# Shaping a minibinder against a JAB domain-containing protein

The target was a JAB domain-containing protein from Pseudomonadota: MTVRVPKEIVARTIDVLRRGGAVECEAVVLWLGRGPRGAERIEEAYRPDQIAEKDFFRIPPAAMKDLMAHLRRTRLQVVAQVHSHPGRAFHSEADDEWAIVRNRGALSLVVPRFGAGATVANFMDQTAMYRLSDDDMWIAVPDEDVPDVVEVA

The starting design was a 72-residue minibinder: RDLRRLLRLLLEAAENKNFFEFFQLALAVYRYLKESPDGSSDDLDAFFDEVDAALDNFTEEGFDDFVFAPRR

Structure prediction before any mutation:
Amino acid sequence: MTVRVPKEIVARTIDVLRRGGAVECEAVVLWLGRGPRGAERIEEAYRPDQIAEKDFFRIPPAAMKDLMAHLRRTRLQVVAQVHSHPGRAFHSEADDEWAIVRNRGALSLVVPRFGAGATVANFMDQTAMYRLSDDDMWIAVPDEDVPDVVEVA
Amino acid sequence: RDLRRLLRLLLEAAENKNFFEFFQLALAVYRYLKESPDGSSDDLDAFFDEVDAALDNFTEEGFDDFVFAPRR
Repeated sequence: MTVRVPKEIVARTIDVLRRGGAVECEAVVLWLGRGPRGAERIEEAYRPDQIAEKDFFRIPPAAMKDLMAHLRRTRLQVVAQVHSHPGRAFHSEADDEWAIVRNRGALSLVVPRFGAGATVANFMDQTAMYRLSDDDMWIAVPDEDVPDVVEVA
Repeated sequence: RDLRRLLRLLLEAAENKNFFEFFQLALAVYRYLKESPDGSSDDLDAFFDEVDAALDNFTEEGFDDFVFAPRR
């Protein structure tokens, strides 16, 4: 079973992350979709309103309220979060603690270098992917297993 | 049973004014309700009504200082 993400959603994700990178800021995008856990089809790259600050960004409560209203209207579900780092792609302790998505099987993708080298074709190869275990631990998905978890269509 | 626990934690987060935890729990409860074989549109609407009310309290009280910080 794999999560399916359309190429245009990957392209929009890269665009959002690179726009943050143009001002040396990290950014986050949520992949919203439908379907059973582990086999969702991604329908939208949703950028919550976010404020870039020195060394971090924040998402104010109004932006989270807007996301909940959007989910109510569309009945989409948050399948993954995708955020950028200035350097290497990995999940820090802060990323573990402050992840937006915490349901079982949730995915977290980290994109290196603000997405500067990312293309639709190489996106999954560039990311570090983590999945939330039943024990509420972010477990790195080995690179060889990534195609079994997410498929770009 | 898992839903009852999530709902209890959600209420506690609202009472403690812990916006970030409340939001994480709301997304988890939403996903649980959508995956329920007996889930109904009325249950989802009731859930969203309660979440909207709680979130309005957070924003009306000026809780805009929660920070999702990328960290090293």

All structures were computer models, and all effects on binding were predicted from those models rather than measured.

The site centred on a target helix carrying nonpolar Met64, Leu67, Met68 and Leu71, edged by positively charged Lys65 and Arg72. The binder's second and third helices lay against it, the second also reaching the target's Arg37, Glu40 and the stretch from Trp98 to Arg102. The binder's tail ran along the target loop containing Phe56 to Ile59. Each candidate was made from, and compared with, the best design so far, called the parent.

## The central helix and the neighbouring loop

The first candidate swapped binder Phe48 to Leu and Val67 to Ser. Phe48 had rested on target Met68, Leu71 and Arg72, and Val67 on target Phe56 and Arg58. The predicted effect on binding was neutral, so the parent stayed. Leucine kept only target Arg72, and serine had no steady partner, suggesting that some of this packing was dispensable.

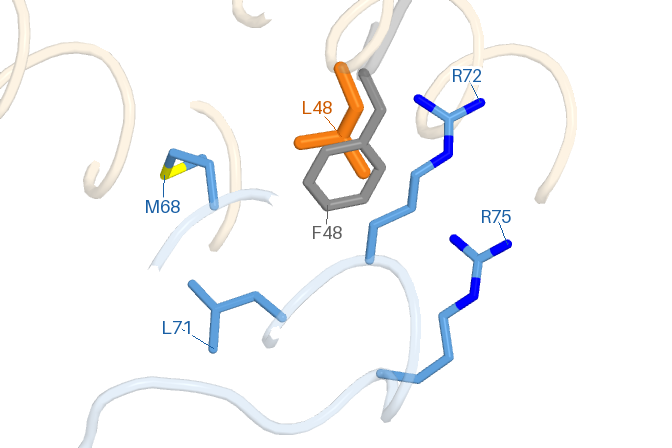
Binder Phe48 (gray) to Leu (orange), with target Met68, Leu71, Arg72 and Arg75 (blue). These views use one predicted model apiece and draw its polar contacts as dashes; the text goes by what most predictions agree on, which may be fewer bonds.

The binder was next altered by Leu27 to Trp and Pro70 to Phe. Leu27 had grazed target Met68, Leu71, Val78 and Ile100, while Pro70 lay against target Phe56 and Phe57. Its predicted grip was greatly loosened, and the swaps were dropped. The complex could not be modelled with confidence. Both replacements were bulkier, so crowding was plausible, but neither could be singled out.

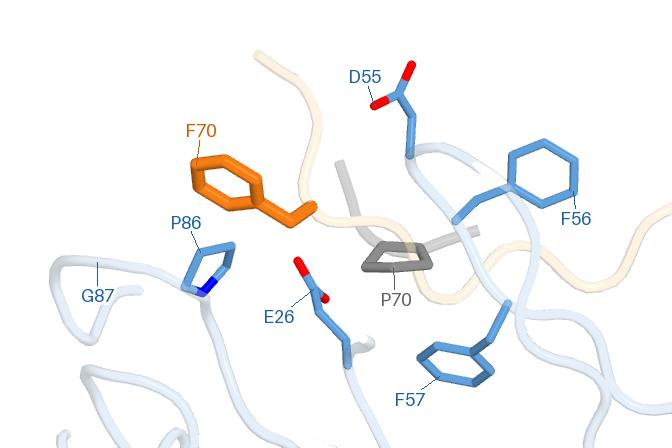
Binder Pro70 to Phe, overlaid on the parent's pose, with target Phe56, Phe57 and Pro86.

Binder Asp45 to Asn came with Phe68 to Ser. Asp45 had formed salt bridges with target Arg72 and Arg75, and Phe68 had touched target Ile59, Met64 and Trp98. The candidate was predicted to bind about as well as the parent, which was retained. Asparagine hydrogen-bonded to target Arg75, and serine met target Arg58. A new salt bridge from binder Asp65 to that Arg58 may have offset the losses.

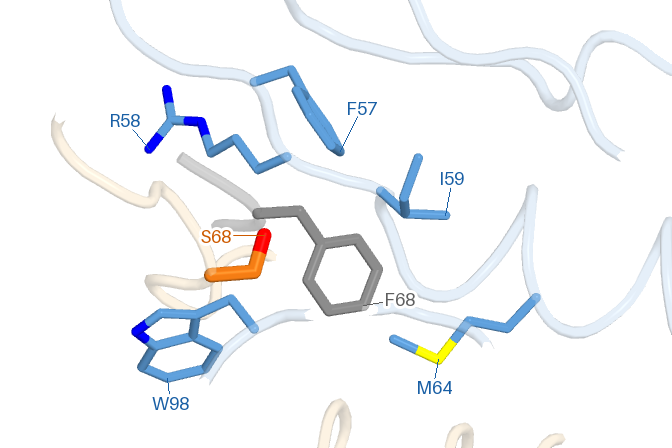
Binder Phe68 to Ser, with target Arg58, Ile59, Met64 and Trp98.

Binder Leu55 to Gln and Asp56 to Val replaced a leucine lying on target Lys65 and Met68 and an aspartate paired with that lysine. The swaps yielded a binder predicted to match the parent, and were not kept. Glutamine still touched target Lys65, while valine made no lasting contact, so the salt bridge appeared not to be essential.

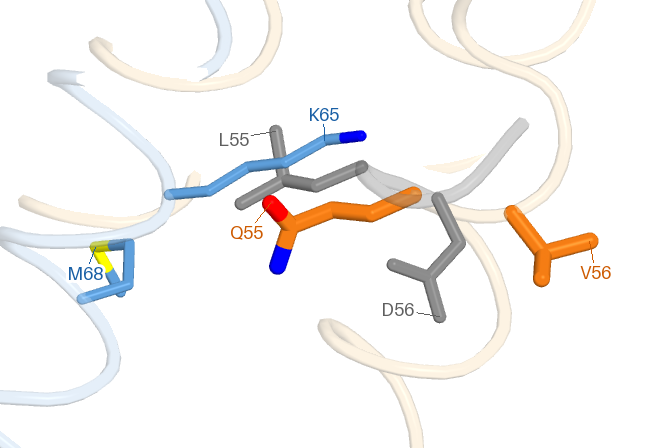
Binder Leu55 to Gln and Asp56 to Val, with target Lys65 and Met68.

Binder Asp64 to Ser changed a tail residue whose backbone had hydrogen-bonded to target Arg58. It made the modelled interaction neither stronger nor weaker, and the parent stood. The bond disappeared, but neighbouring binder Asp65 formed a salt bridge with the same arginine, possibly compensating.

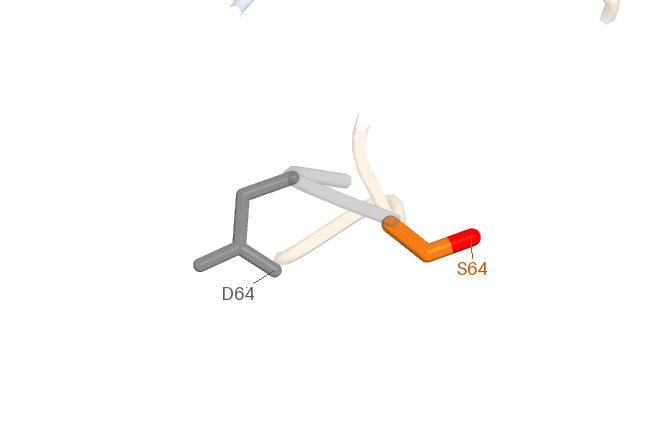
Binder Asp64 to Ser, with the parent overlaid on the new pose.

Binder Asp64 to Pro revisited that backbone link to target Arg58. The computed effect was neutral, and the swap was left behind. Proline only brushed target Pro61. With two unlike replacements tolerated, the original hydrogen bond probably contributed little.

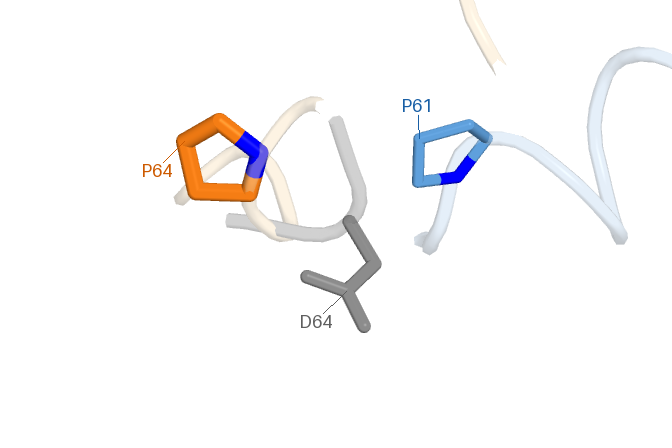
Binder Asp64 to Pro, with target Pro61.

The binder was then altered by Phe23 to Ile and Phe68 to Ser. Phe23 had nestled among target Met64, Leu67, Met68 and Ile100, and Phe68 against target Ile59, Met64 and Trp98. Its predicted grip stayed about as it was, so the parent remained. Isoleucine reached only target Met64, and serine skimmed target Phe57 and Trp98. The contacts did not explain why losing so much packing cost so little.

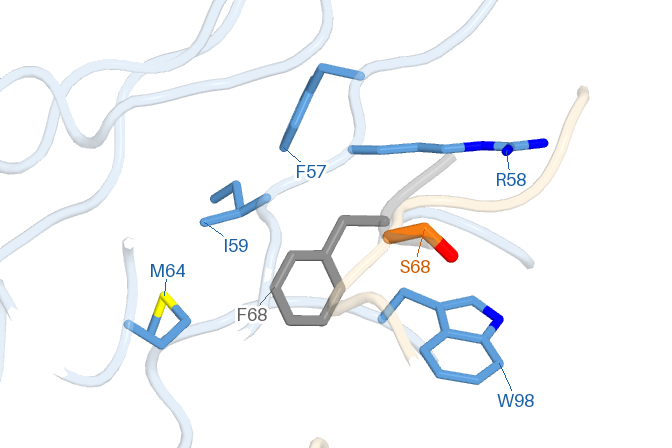
Binder Phe68 to Ser, with target Phe57, Ile59, Met64 and Trp98.

## Along the binder's second helix

Binder Gln24 to Met was paired with Asp45 to Asn. Gln24 had hydrogen-bonded to the backbone of target Ala99 and touched target Arg102; Asp45 had paired with target Arg72 and Arg75. The candidate was expected to bind much like the parent and was not adopted. Methionine still lay against target Arg102, and asparagine hydrogen-bonded to target Arg75. New packing, including binder Phe47 on target Met68, may have balanced the lost polar contacts.

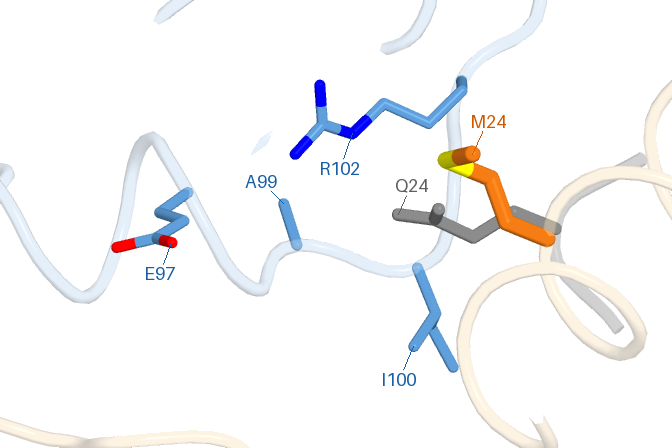
Binder Gln24 to Met, with target Glu97, Ala99, Ile100 and Arg102.

Next came binder Phe19 to Gln and Tyr30 to Phe. Phe19 had covered target Pro61 and Met64. Tyr30 had touched target Leu71, Leu76 and Gln77 and hydrogen-bonded to the target backbone at Arg75 and Leu76. The pair yielded a looser predicted binder and was discarded. Glutamine scarcely reached target Pro61, while phenylalanine lay on target Leu71, Arg75 and Leu76 without the hydrogen bonds. Lost nonpolar cover at binder position 19 could have mattered, though the swaps were not tested apart.

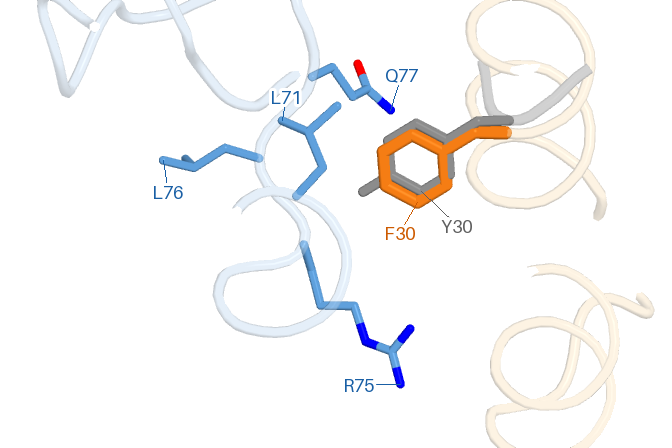
Binder Tyr30 to Phe, with target Leu71, Arg75, Leu76 and Gln77.

Binder Arg31 to Lys came with Glu35 to Asn. Arg31 had paired with target Glu40 and touched target Gln77, close to the like charge of target Arg37, which Glu35 bridged. The swaps made the predicted interaction weaker and were dropped. Lysine met target Asn103, and asparagine grazed target Gln77. Losing the salt bridges was the likely cost: lysine preserved arginine's charge but not its reach or bonding geometry.

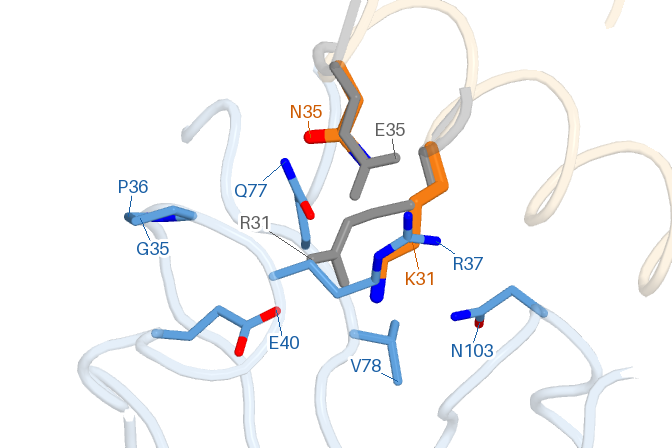
Binder Arg31 to Lys and Glu35 to Asn, with target Arg37, Glu40, Gln77 and Asn103.

## The tail and the rim of the site

Binder Ser41 to Tyr and Phe66 to Met changed two marginal residues, the first near target Arg75 and the second near target Arg58 and Ile59. The predicted effect was neutral, leaving the parent in place. Tyrosine settled against target Arg75, while methionine stayed peripheral. Any gain may have been cancelled elsewhere, as binder Asp52 lost its salt bridge to target Arg72.

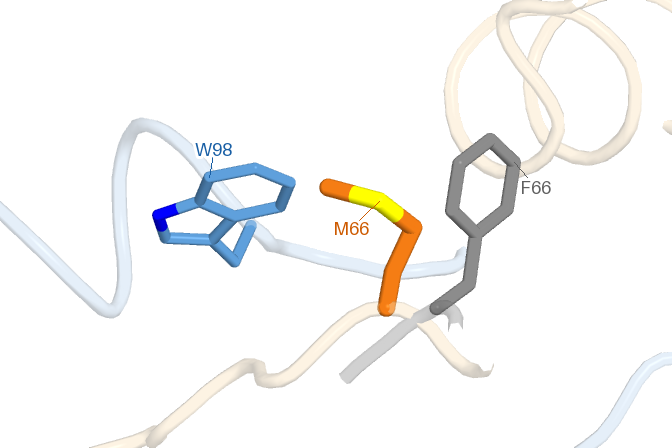
Binder Phe66 to Met, with target Trp98.

The binder was altered by Phe66 to Trp alone, at the same light contact with target Arg58 and Ile59. Its modelled grip was essentially unchanged, and the parent was kept. The larger ring packed against both residues, but binder Val67 lost target Arg58 and binder Pro70 lost target Phe56. The tail seemed to trade one contact for another.

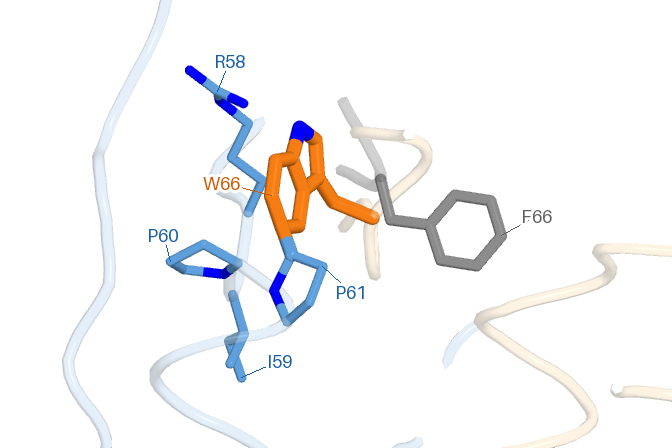
Binder Phe66 to Trp, with target Arg58, Ile59, Pro60 and Pro61.

Binder Ala28 to Met changed a second-helix residue that had no consistent target contact. This candidate was predicted to bind better and became the parent. Methionine lay against target Arg102, probably because its long, flexible side chain spanned a gap that alanine could not. Although charged at its tip, arginine has a hydrocarbon stem suited to such packing. Elsewhere, binder Phe47 gained target Met68, and binder Asp52 switched from target Arg72 to target Lys65.

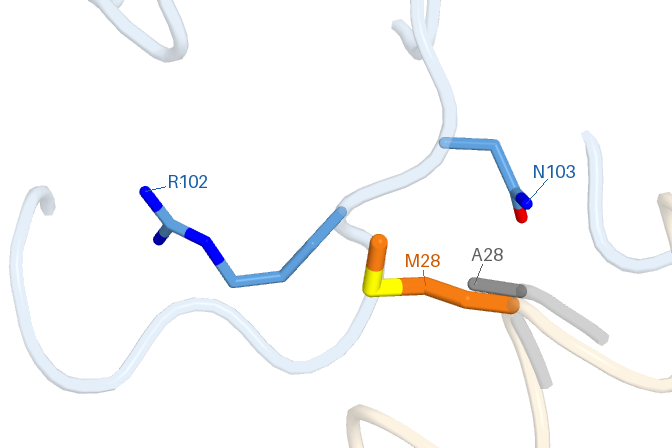
Binder Ala28 to Met, with target Arg102 and Asn103.

Binder Leu44 to Gly and Phe66 to Tyr followed. Leu44 had leaned on target Arg75, and Phe66 had brushed target Arg58 and Ile59. The swaps yielded a looser binder in the prediction and were not carried forward. Tyrosine packed along target Arg58, Ile59 and Pro60, but glycine hardly reached target Arg75, whose backbone also lost its bond to binder Tyr30. Glycine lacks a side chain and tends to destabilize helices, making it a plausible but unproven cause.

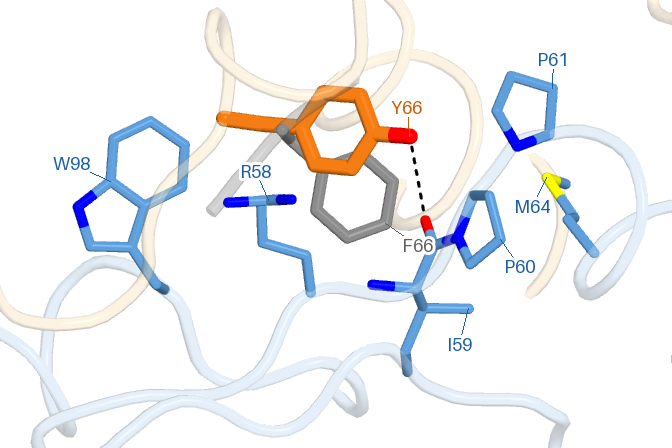
Binder Phe66 to Tyr, with target Arg58, Ile59 and Pro60.

Binder Phe20 to Arg was combined with Val67 to Ser. Phe20 had rested on target Trp98, and Val67 on target Phe56. The pair made the predicted interaction stronger, and both joined Met28 in the parent. Arginine kept the contact with target Trp98 and added a salt bridge to target Glu97, whose backbone gained a hydrogen bond from binder Gln24. Serine made only glancing contacts. The new charge pair was an attractive explanation, although arginine was never tested alone.

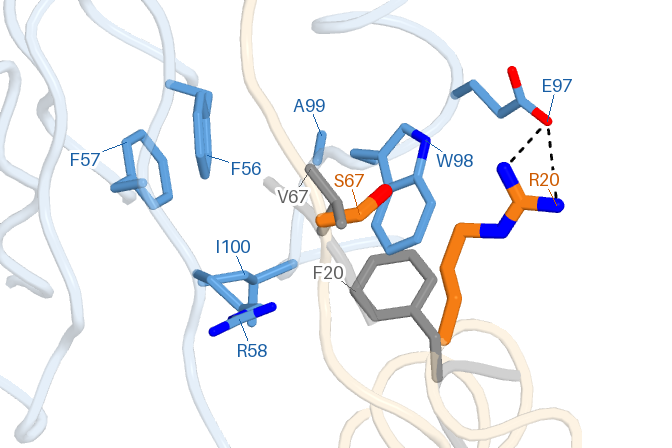
Binder Phe20 to Arg and Val67 to Ser, with target Phe56, Arg58, Glu97 and Trp98.

## The patch around target Leu71 and Gln77

Binder Arg1 to Met came with Tyr30 to His. Arg1 had no steady target partner; Tyr30 had touched target Leu71 and Leu76 and bonded to the target backbone at Arg75 and Leu76. The predicted effect was favorable, and both swaps entered the parent. Methionine likewise made no lasting contact, while histidine sat against target Leu71 and Gln77 without those bonds. In the tail, binder Phe68 regained target Trp98, and binder Arg72 paired with target Glu26. A compact polar ring may have fitted better, but the contacts did not establish which swap helped.

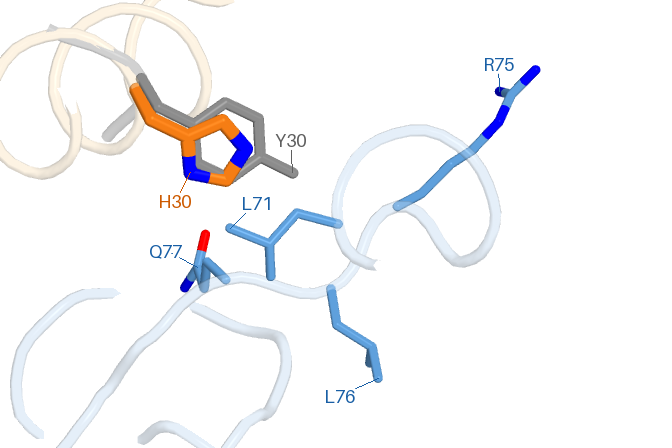
Binder Tyr30 to His, with target Leu71, Arg75, Leu76 and Gln77.

The binder was altered by His30 to Glu, replacing the ring against target Leu71 and Gln77. Its predicted grip was loosened, so histidine stayed. Glutamate touched target Met68 instead, and binder Phe47 lost its contact with that methionine. A carboxylate is costly to strip of water and probably suited this largely nonpolar patch poorly.

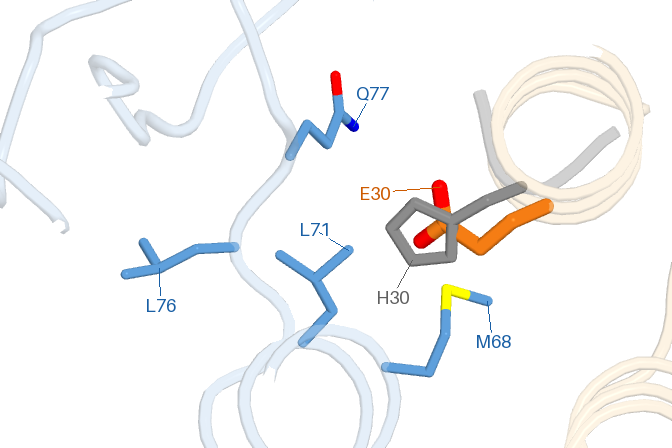
Binder His30 to Glu, with target Met68, Leu71, Leu76 and Gln77.

## The whole interface

The best design carried Arg1 to Met, Phe20 to Arg, Ala28 to Met, Tyr30 to His and Val67 to Ser. It was predicted to bind far better than the start, with a confidently modelled interface.

Its sequence was: MDLRRLLRLLLEAAENKNFREFFQLALMVHRYLKESPDGSSDDLDAFFDEVDAALDNFTEEGFDDFSFAPRR

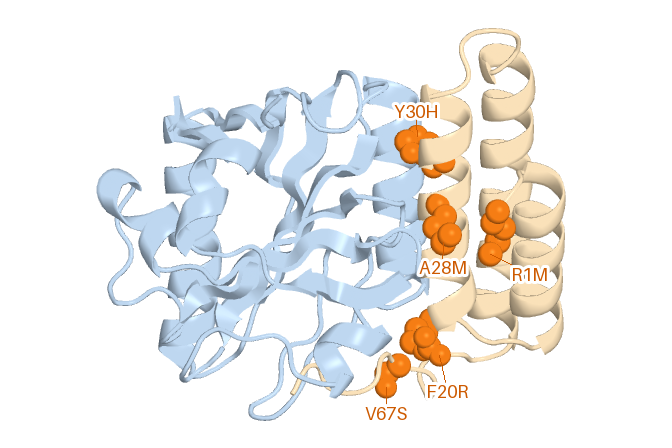
The final complex, with the target pale blue, the binder pale orange and side chains that differ from the start as orange spheres.

The predictions favored a nonpolar face with matched charges around it. Binder Phe19, Phe22, Phe23, Phe47, Phe48, Val51 and Leu55 covered the target's central helix, although smaller nonpolar residues were tolerated at positions 23 and 48. Acidic residues on the binder's third helix met target Lys65 and Arg72, with some apparent redundancy.

On the binder's second helix, the favored combination placed arginine at 20 beside target Glu97 and Trp98, a long nonpolar side chain at 28 against target Arg102, and histidine at 30 against target Leu71 and Gln77. It also kept binder Arg31 and Glu35 paired with target Glu40 and Arg37. Among the adopted swaps, only Ala28 to Met was tested on its own.

The predictions disfavored glutamate at binder position 30. With less certainty, because these swaps came in pairs, they also argued against bulky rings at binder positions 27 and 70, a polar residue at 19, glycine at 44, and giving up the salt bridges at 31 and 35. Binder tail positions 64 and 66 to 68 accepted varied side chains, and extra bulk at 66 alone brought no predicted gain.